Antibody Fv substitutions against MJ1213

The target was the uncharacterized protein MJ1213 from Methanocaldococcus jannaschii.

Target sequence: MKDRKILNEILSNTINELNLNDKKANIKIKIKPLKRKIASISLTNKTIYINKNILPYLSDEEIRFILAHELLHLKYGKYHINEFEEELLFLFPNKEAILINLINKLHQKK

Starting heavy chain (HC) and light chain (LC), each numbered sequentially: VH: EVQLVQSGAEVKKPGESLKISCKGSGYTFTDYAIGWVRQMPGKGLEWMGIIFPDNGDTRYSPSFQGQVTISADKSITTAYLQWSSLKASDTAMYYCARDGLSGPYGFDHWGQGTLVTVSS VL: DIVMTQTPLSSPVTLGQPASISCRSSQSIESVLDYTNLYWLQQRPGQPPRLLIYEVSKRASGVPDRFSGSGAGTDFTLKISRVEAEDVGVYYCMQMGSLPITFGGGTKVEIK

Here is the predicted structure of the unmutated complex.
């Protein structure tokens, strides 16, 4: 469904939305199989990992949400502090519905 | 072997200052955050705050913000918990614990505890 | 803040019998984008806390297989399949997904 070009375009736009342009050169995406997860992040490597087996079934909005979530960890650290949650909800007022859809896709595509 | 060794028990009077320590060894100190946890006599566990020794970033529980100072010296792999003016209600056991920056393990190693007694 | 509510407060158990401890969070802590940051700690009398279970159900190093964790969303359970004398102590659930880090109130396990 999504090629690397579209994924990098969404990443770049999301970096702009989060005011993270000063960190853009250090942020990487790697696509690999993940167990029981859609995505994860390494804060030491500044790398977002996206589940290879789920990625083809994600909409652009779902990918934008996933990247925003993981990028907020680069902005605010490992923990979901109030600033993290407030900024995520501001960008995605419908985050609960998005999360439900993501969970259903993970369970169906194991 | 991973160890967190805390400074010894303290007996203090109200109004005195105190700085207790937590020295980590057997691991790369800057790969882990150090949390401080209070346990009042006969009570449960209370998170006080956490420090990221690599850059010094420190976060406090709202209940302890402004009440204590958490700091670290990564050159000697040591974290600190400090009071400028102790109160009798500060009498408790204080634990340090480490948390990995990139793993799911949580507080996987704990110090032995430092008993602080503050009496009028 | 995420409030962690543990039940029971005290669990007197006959040696060799099972024990079950419940922990409920005030909001969902399950995640497909982060670790599910639900932990169980054991504190034996006179000792510091010890990590028992991480990521809901995974045993820490050196933890016997009679300990098991389960749960999802807001409801989590620690089970001891056959309580031994060394299992006496207080058990805490803990969440680390949101600051402040919060603990359950504790459950005292004792031999009756």
């Amino acid at each position: 469904m999504k090629d690397r070009k579209i994924l990098n375009e969404i990443l770049s736009n999301t970096i702009n939305e989060l005011n993270l342009n000063d960190k853009k050169a250090n942020i990487k995406i790697k696509i690999k199989p993940l167990k029981r997860k859609i995505a994860s992040i390494s804060l030491t490597n500044k790398t977002i990992y996206i589940n290879k087996n789920i990625l083809p079934y994600l909409s652009d909005e779902e990918i934008r949400f996933i990247l925003a979530h993981e990028l907020l960890h680069l902005k605010y650290g490992k923990y979901h502090i109030n600033e993290f949650e407030e900024e995520l909800l501001f960008l995605f007022p419908n985050k609960e519905a998005i999360l439900i859809n993501l969970i259903n896709k993970l369970h169906q595509k194991k | 072997e991973v160890q967190l060794v805390q400074s010894g028990a303290e007996v203090k009077k109200p109004g005195e200052s105190l700085k207790i320590s937590c020295k980590g060894s057997g691991y790369t100190f800057t790969d882990y955050a150090i949390g401080w946890v209070r346990q009042m006599p006969g009570k449960g566990l209370e998170w006080m705050g956490i420090i990221f020794p690599d850059n010094g970033d420190t976060r406090y529980s709202p209940s302890f913000q402004g009440q204590v100072t958490i700091s670290a010296d990564k050159s000697i792999t040591t974290a600190y918990l400090q009071w400028s003016s102790l109160k009798a209600s500060d009498t408790a056991m204080y634990y340090c614990a480490r948390d990995g920056l990139s793993g799911p393990y949580g507080f996987d190693h704990w110090g032995q505890g430092t008993l602080v007694t503050v009496s009028s | 803040d995420i409030v962690m509510t543990q039940t029971p407060l005290s669990s007197p158990v006959t040696l060799g019998q099972p024990a079950s401890i419940s922990c409920r969070s005030s909001q969902s802590i399950e995640s497909v984008l982060d670790y599910t940051n639900l932990y169980w700690l054991q504190q034996r009398p006179g000792q510091p806390p010890r990590l028992l279970i991480y990521e809901v159900s995974k045993r820490a190093s050196g933890v016997p297989d009679r300990f098991s964790g389960s749960g999802a969303g807001t409801d989590f359970t620690l089970k001891i399949s056959r309580v031994e004398a060394e299992d006496v102590g207080v058990y805490y659930c803990m969440q680390m997904g949101s600051l402040p880090i919060t603990f359950g109130g504790g459950t005292k396990v004792e031999i009756k």

All structures and outcomes described here came from computational predictions, and none was measured in an experiment.

1. The first mutant carried D to Q at HC position 99, in CDR-H3, where the aspartate formed a salt bridge with target K78 and a hydrogen bond to target Y79. The predicted effect was strongly negative, and the starting design remained the incumbent. The mutant could not be placed reliably on the target. Glutamine can hydrogen bond but has no charge, so losing the pairing with the lysine was a likely cause.

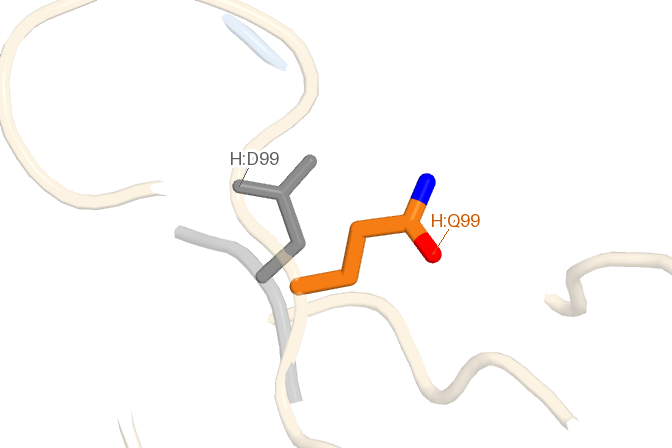
D to Q at HC position 99, with the old binder overlaid on the new pose; old side chains are gray, new ones orange and target residues blue, though none is near enough to appear here. The close-ups each come from a single predicted structure, whose polar contacts are dashed; only those that persist from model to model count as bonds in the text.

2. LC M96, in CDR-L3, only grazed target Y79. With M to Y at position 96, the Fv was predicted to bind far worse. No dependable pose emerged, so the cause was uncertain, but a rigid aromatic ring may not have fitted where the flexible methionine did.

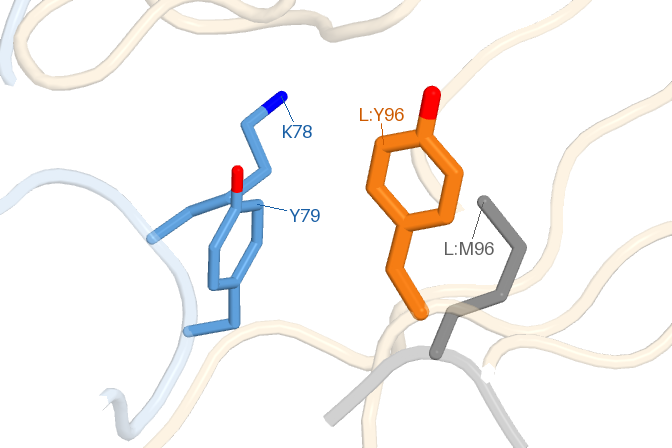
M to Y at LC position 96, with target K78 and Y79.

3. The substitution F to W at HC position 52 enlarged a CDR-H2 ring that rested against target Y79. It was predicted to be neutral and was not kept. Tryptophan met the same tyrosine, and LC E30 gained a salt bridge with target R36. Either aromatic side chain apparently served here.

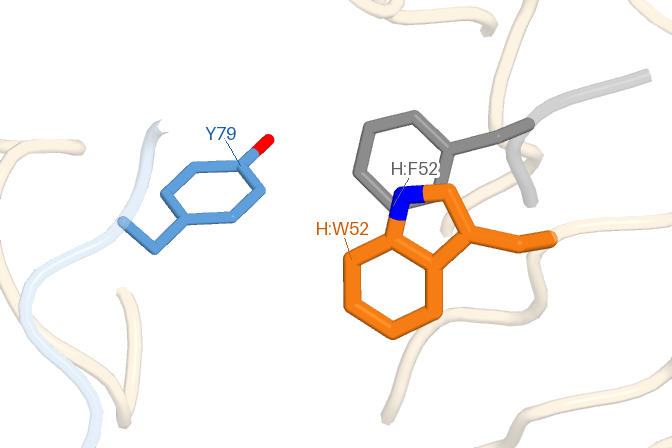
F to W at HC position 52, with target Y79.

4. In CDR-L1, Y to Q at LC position 35 replaced a ring lying against target K37. Predicted binding hardly changed, and the incumbent stayed. Glutamine hydrogen bonded to target S40 and the backbone of target I41, while LC V32 and LC L33 lost packing with target I103 and F65, respectively. The gains and losses may have cancelled.

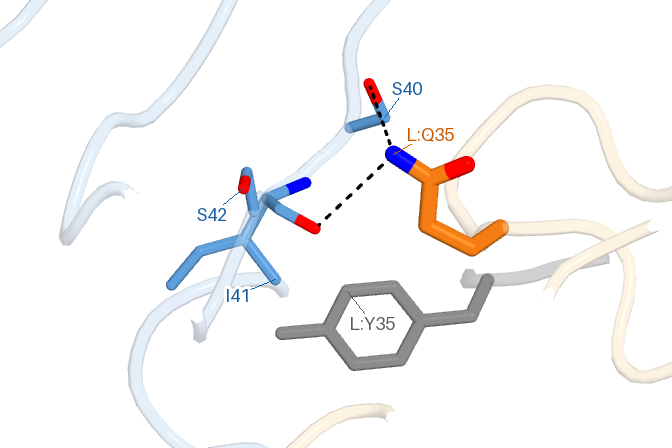
Y to Q at LC position 35, with target S40, I41 and S42 and the old binder overlaid on the new pose.

5. LC G97, in CDR-L3, shared a backbone-to-backbone hydrogen bond with target H80. Changing G to M at position 97 was predicted to be slightly beneficial, and this mutant became the incumbent. The backbone bond persisted and nothing new appeared, so the contacts did not explain the small gain. Replacing glycine may have made the loop less flexible.

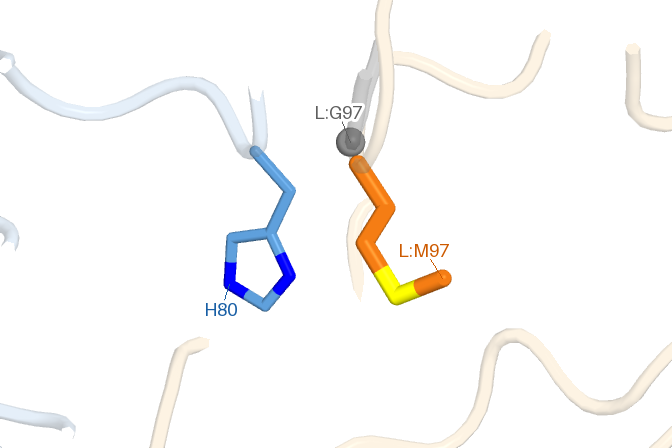
G to M at LC position 97, with target H80.

6. The next mutant had D to E at HC position 57, a CDR-H2 site with no stable target contact. The predicted effect was negligible, so aspartate stayed. Glutamate found no steady partner either, which probably made its extra length irrelevant.

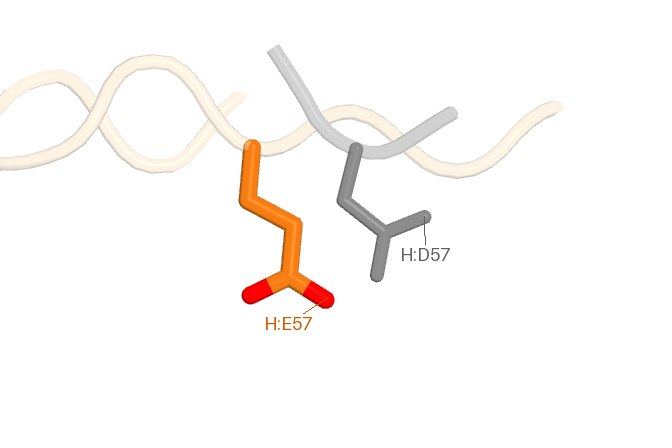
D to E at HC position 57, with no target residue near enough to show.

7. HC A33, in CDR-H1, made no lasting contact with the target. The mutant with A to Y at position 33 was predicted to bind far better and took over as incumbent. Tyrosine packed against target K78 and Y79 and hydrogen bonded to the backbone of that lysine. HC F52 lost its contact with target Y79, but HC L101 reached target L43 and LC L99 gained a backbone bond with target H80. The ring probably filled space that alanine had left empty, with its hydroxyl adding a polar anchor.

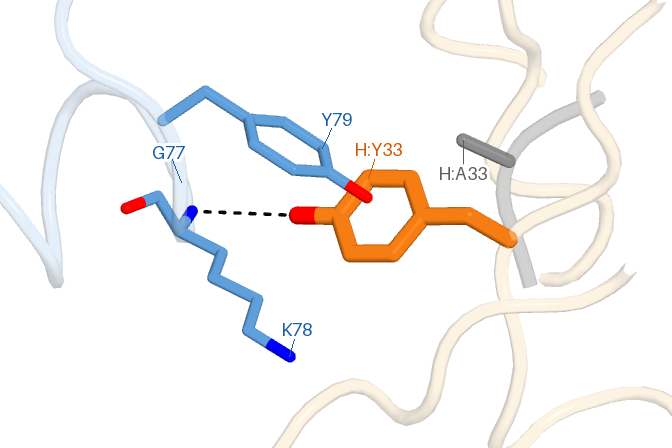
A to Y at HC position 33, with target G77, K78 and Y79.

8. In CDR-H3, L to N at HC position 101 replaced the leucine now touching target L43. The predicted effect was positive, and the substitution was carried forward. Asparagine kept that packing and added a hydrogen bond to the backbone of target L43. HC Y33 and HC F52 also reached this leucine, and HC D31 bonded to target T44, although HC S102 lost its bonds to that threonine. A small amide seemed to suit a loop with an accessible backbone.

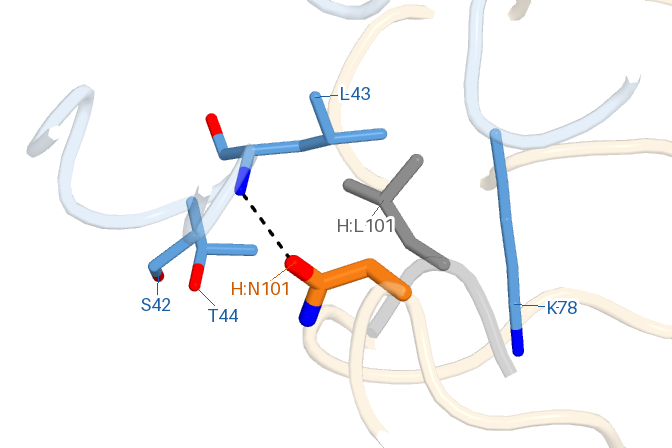
L to N at HC position 101, with target S42, L43, T44 and K78.

9. HC R59, in CDR-H2, donated a hydrogen bond to the backbone of target Y76. R to M at position 59 was predicted to be strongly deleterious. Methionine merely brushed target Y79, and HC Y33 and HC F52 came away from target L43. A nonpolar side chain could not replace the arginine's bond, which may have helped seat the heavy chain.

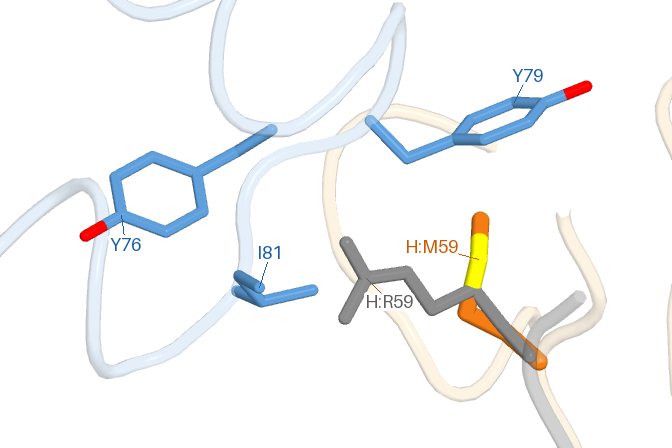
R to M at HC position 59, with target Y76, Y79 and I81.

10. M to D at LC position 96 put a charge in place of the methionine that lightly touched target Y79. This mutant was predicted to bind worse than the incumbent. Aspartate did form a salt bridge with target K78 and packed against target Y79, but the backbone of HC G103 lost its bond to the lysine. Since HC D99 already paired with that charge, burying another acid may have cost more than it returned.

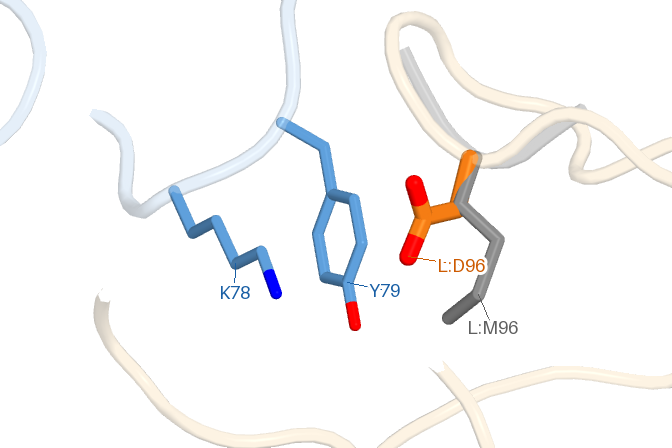
M to D at LC position 96, with target K78 and Y79.

11. LC L38, in CDR-L1, had no consistent target partner. L to F at position 38 was predicted to be neutral and was set aside. Phenylalanine did not engage the target either, and the shifts in packing elsewhere apparently balanced out.

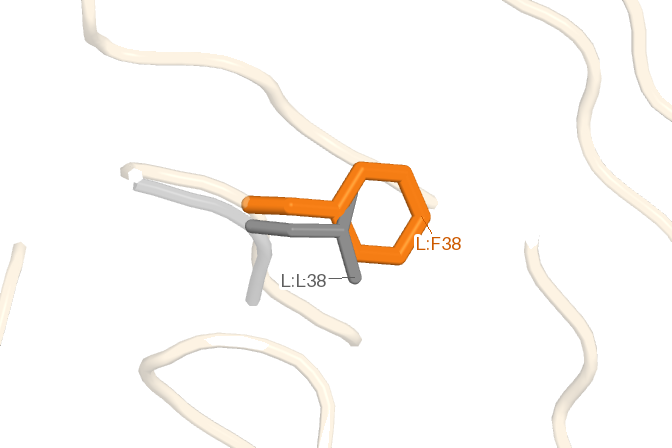
L to F at LC position 38, with no target residue within drawing range.

12. The substitution D to M at HC position 54 altered a CDR-H2 residue that sat against target T44. Predicted binding was about the same, leaving the incumbent in place. Methionine made the same contact, suggesting that it did not depend on a negative charge.

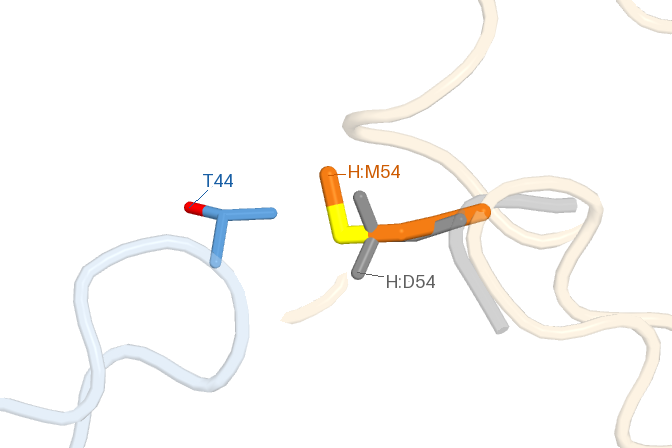
D to M at HC position 54, with target T44.

13. HC T30, in CDR-H1, made only glancing contact with target T44. For T to L at position 30, the predicted effect was negative. Leucine had no steady target contact, neighboring HC D31 lost its bond to target T44, and HC Y33 and HC F52 left target L43. The effect may have been indirect, through loop shape, but the neutral mutant at HC position 54 lost those same contacts, so they were not a sufficient explanation.

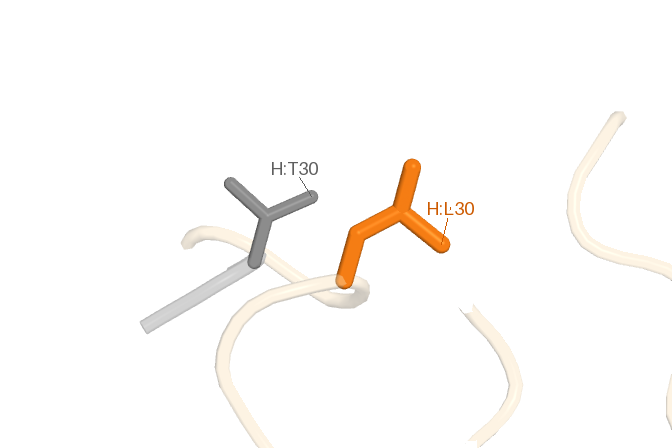
T to L at HC position 30, with no target residue close enough to draw.

14. Y to L at HC position 33 replaced the tyrosine that contacted target L43, K78 and Y79 and bonded to the lysine's backbone. The substitution was predicted to be deleterious. Leucine only skimmed target Y79, and HC F52 lost its packing with target L43 and T44. Hydrophobicity alone seemed a poor substitute for the ring's reach and hydroxyl.

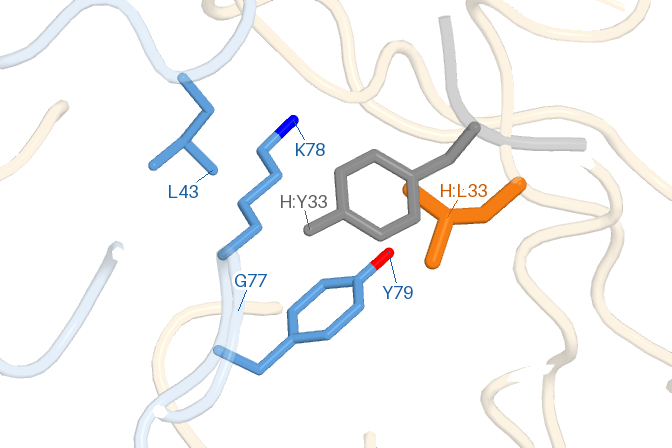
Y to L at HC position 33, with target L43, G77, K78 and Y79.

15. LC L99, in CDR-L3, lay against target Y79 and I81 and shared a backbone bond with target H80. L to Q at position 99 had a strongly negative predicted effect. Glutamine retained all these contacts, although HC Y33 lost its bond to the backbone of target K78. The likely problem was chemical, since a polar amide is costly to bury against a ring and an aliphatic side chain.

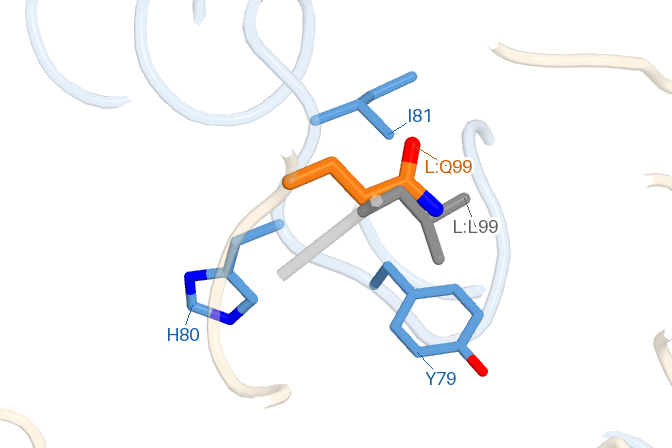
L to Q at LC position 99, with target Y79, H80 and I81.

16. In CDR-L1, L to Q at LC position 33 changed a residue that nestled against target I38, F65 and H69 and bonded through its backbone to target K37. The mutant was predicted to bind worse. Glutamine still touched target F65 and H69 and reached target L99, but lost the contacts with target K37 and I38. This largely nonpolar patch probably suited leucine better.

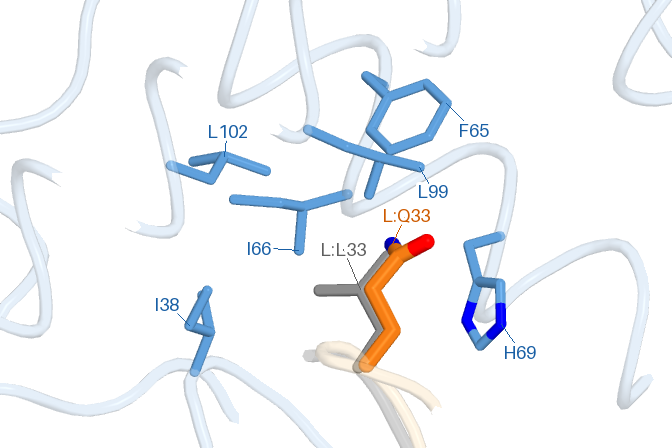
L to Q at LC position 33, with target I38, F65, I66, H69, L99 and L102.

17. Y to S at HC position 33 kept a hydroxyl but removed the ring that spanned target L43, K78 and Y79. It was predicted to be strongly deleterious. Serine scarcely reached target Y79 and made no bond to the backbone of target K78. Together with alanine and leucine, it suggested that this site needed bulk, and that a hydroxyl helped only on a long enough side chain.

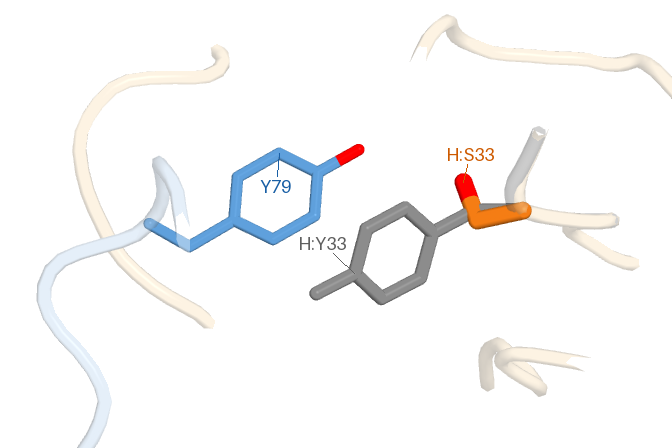
Y to S at HC position 33, with target Y79 and the old binder overlaid on the new pose.

The best design overall was mutant 8, which combined G to M at LC position 97, A to Y at HC position 33 and L to N at HC position 101. It was predicted to bind far better than the starting Fv, and its interface was modelled with confidence.

Final sequences: VH: EVQLVQSGAEVKKPGESLKISCKGSGYTFTDYYIGWVRQMPGKGLEWMGIIFPDNGDTRYSPSFQGQVTISADKSITTAYLQWSSLKASDTAMYYCARDGNSGPYGFDHWGQGTLVTVSS VL: DIVMTQTPLSSPVTLGQPASISCRSSQSIESVLDYTNLYWLQQRPGQPPRLLIYEVSKRASGVPDRFSGSGAGTDFTLKISRVEAEDVGVYYCMQMMSLPITFGGGTKVEIK

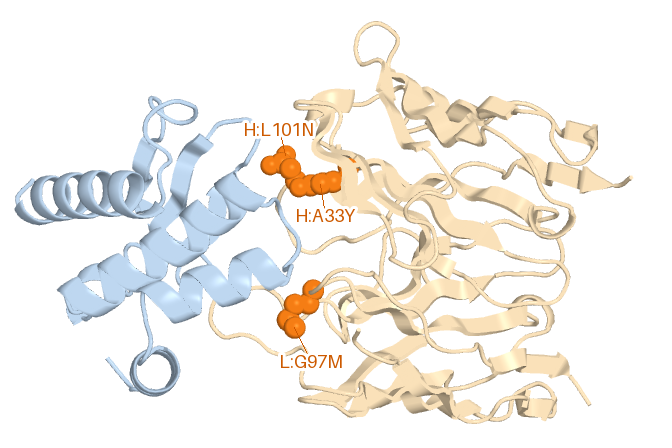
The whole final complex, with the target in pale blue, the binder in pale orange and the side chains changed from the start as orange spheres.

The predictions favored a binder that surrounded the target loop from K78 to I81. That meant an acid at HC 99 for target K78, tyrosine at HC 33 for packing and a backbone bond, and a hydrophobic leucine at LC 99 against target Y79 and I81. Nearby, they favored hydrogen bonds to the target's backbone, from arginine at HC 59 to target Y76 and from asparagine at HC 101 to target L43. Leucine at LC 33 suited the patch around target I38 and F65, and methionine at LC 97 held a slight edge over glycine. LC D34 bonded to target H69, H73 and H80, but was never varied.

The predictions disfavored removing the charge at HC 99 or the hydrogen bond donor at HC 59, shrinking HC Y33, and putting glutamine at LC 33 or LC 99. They also argued against treating lightly contacting positions as free to change: methionine at LC 96 was preferred to both tyrosine and aspartate, even when the latter added a salt bridge, and threonine at HC 30 was preferred to leucine.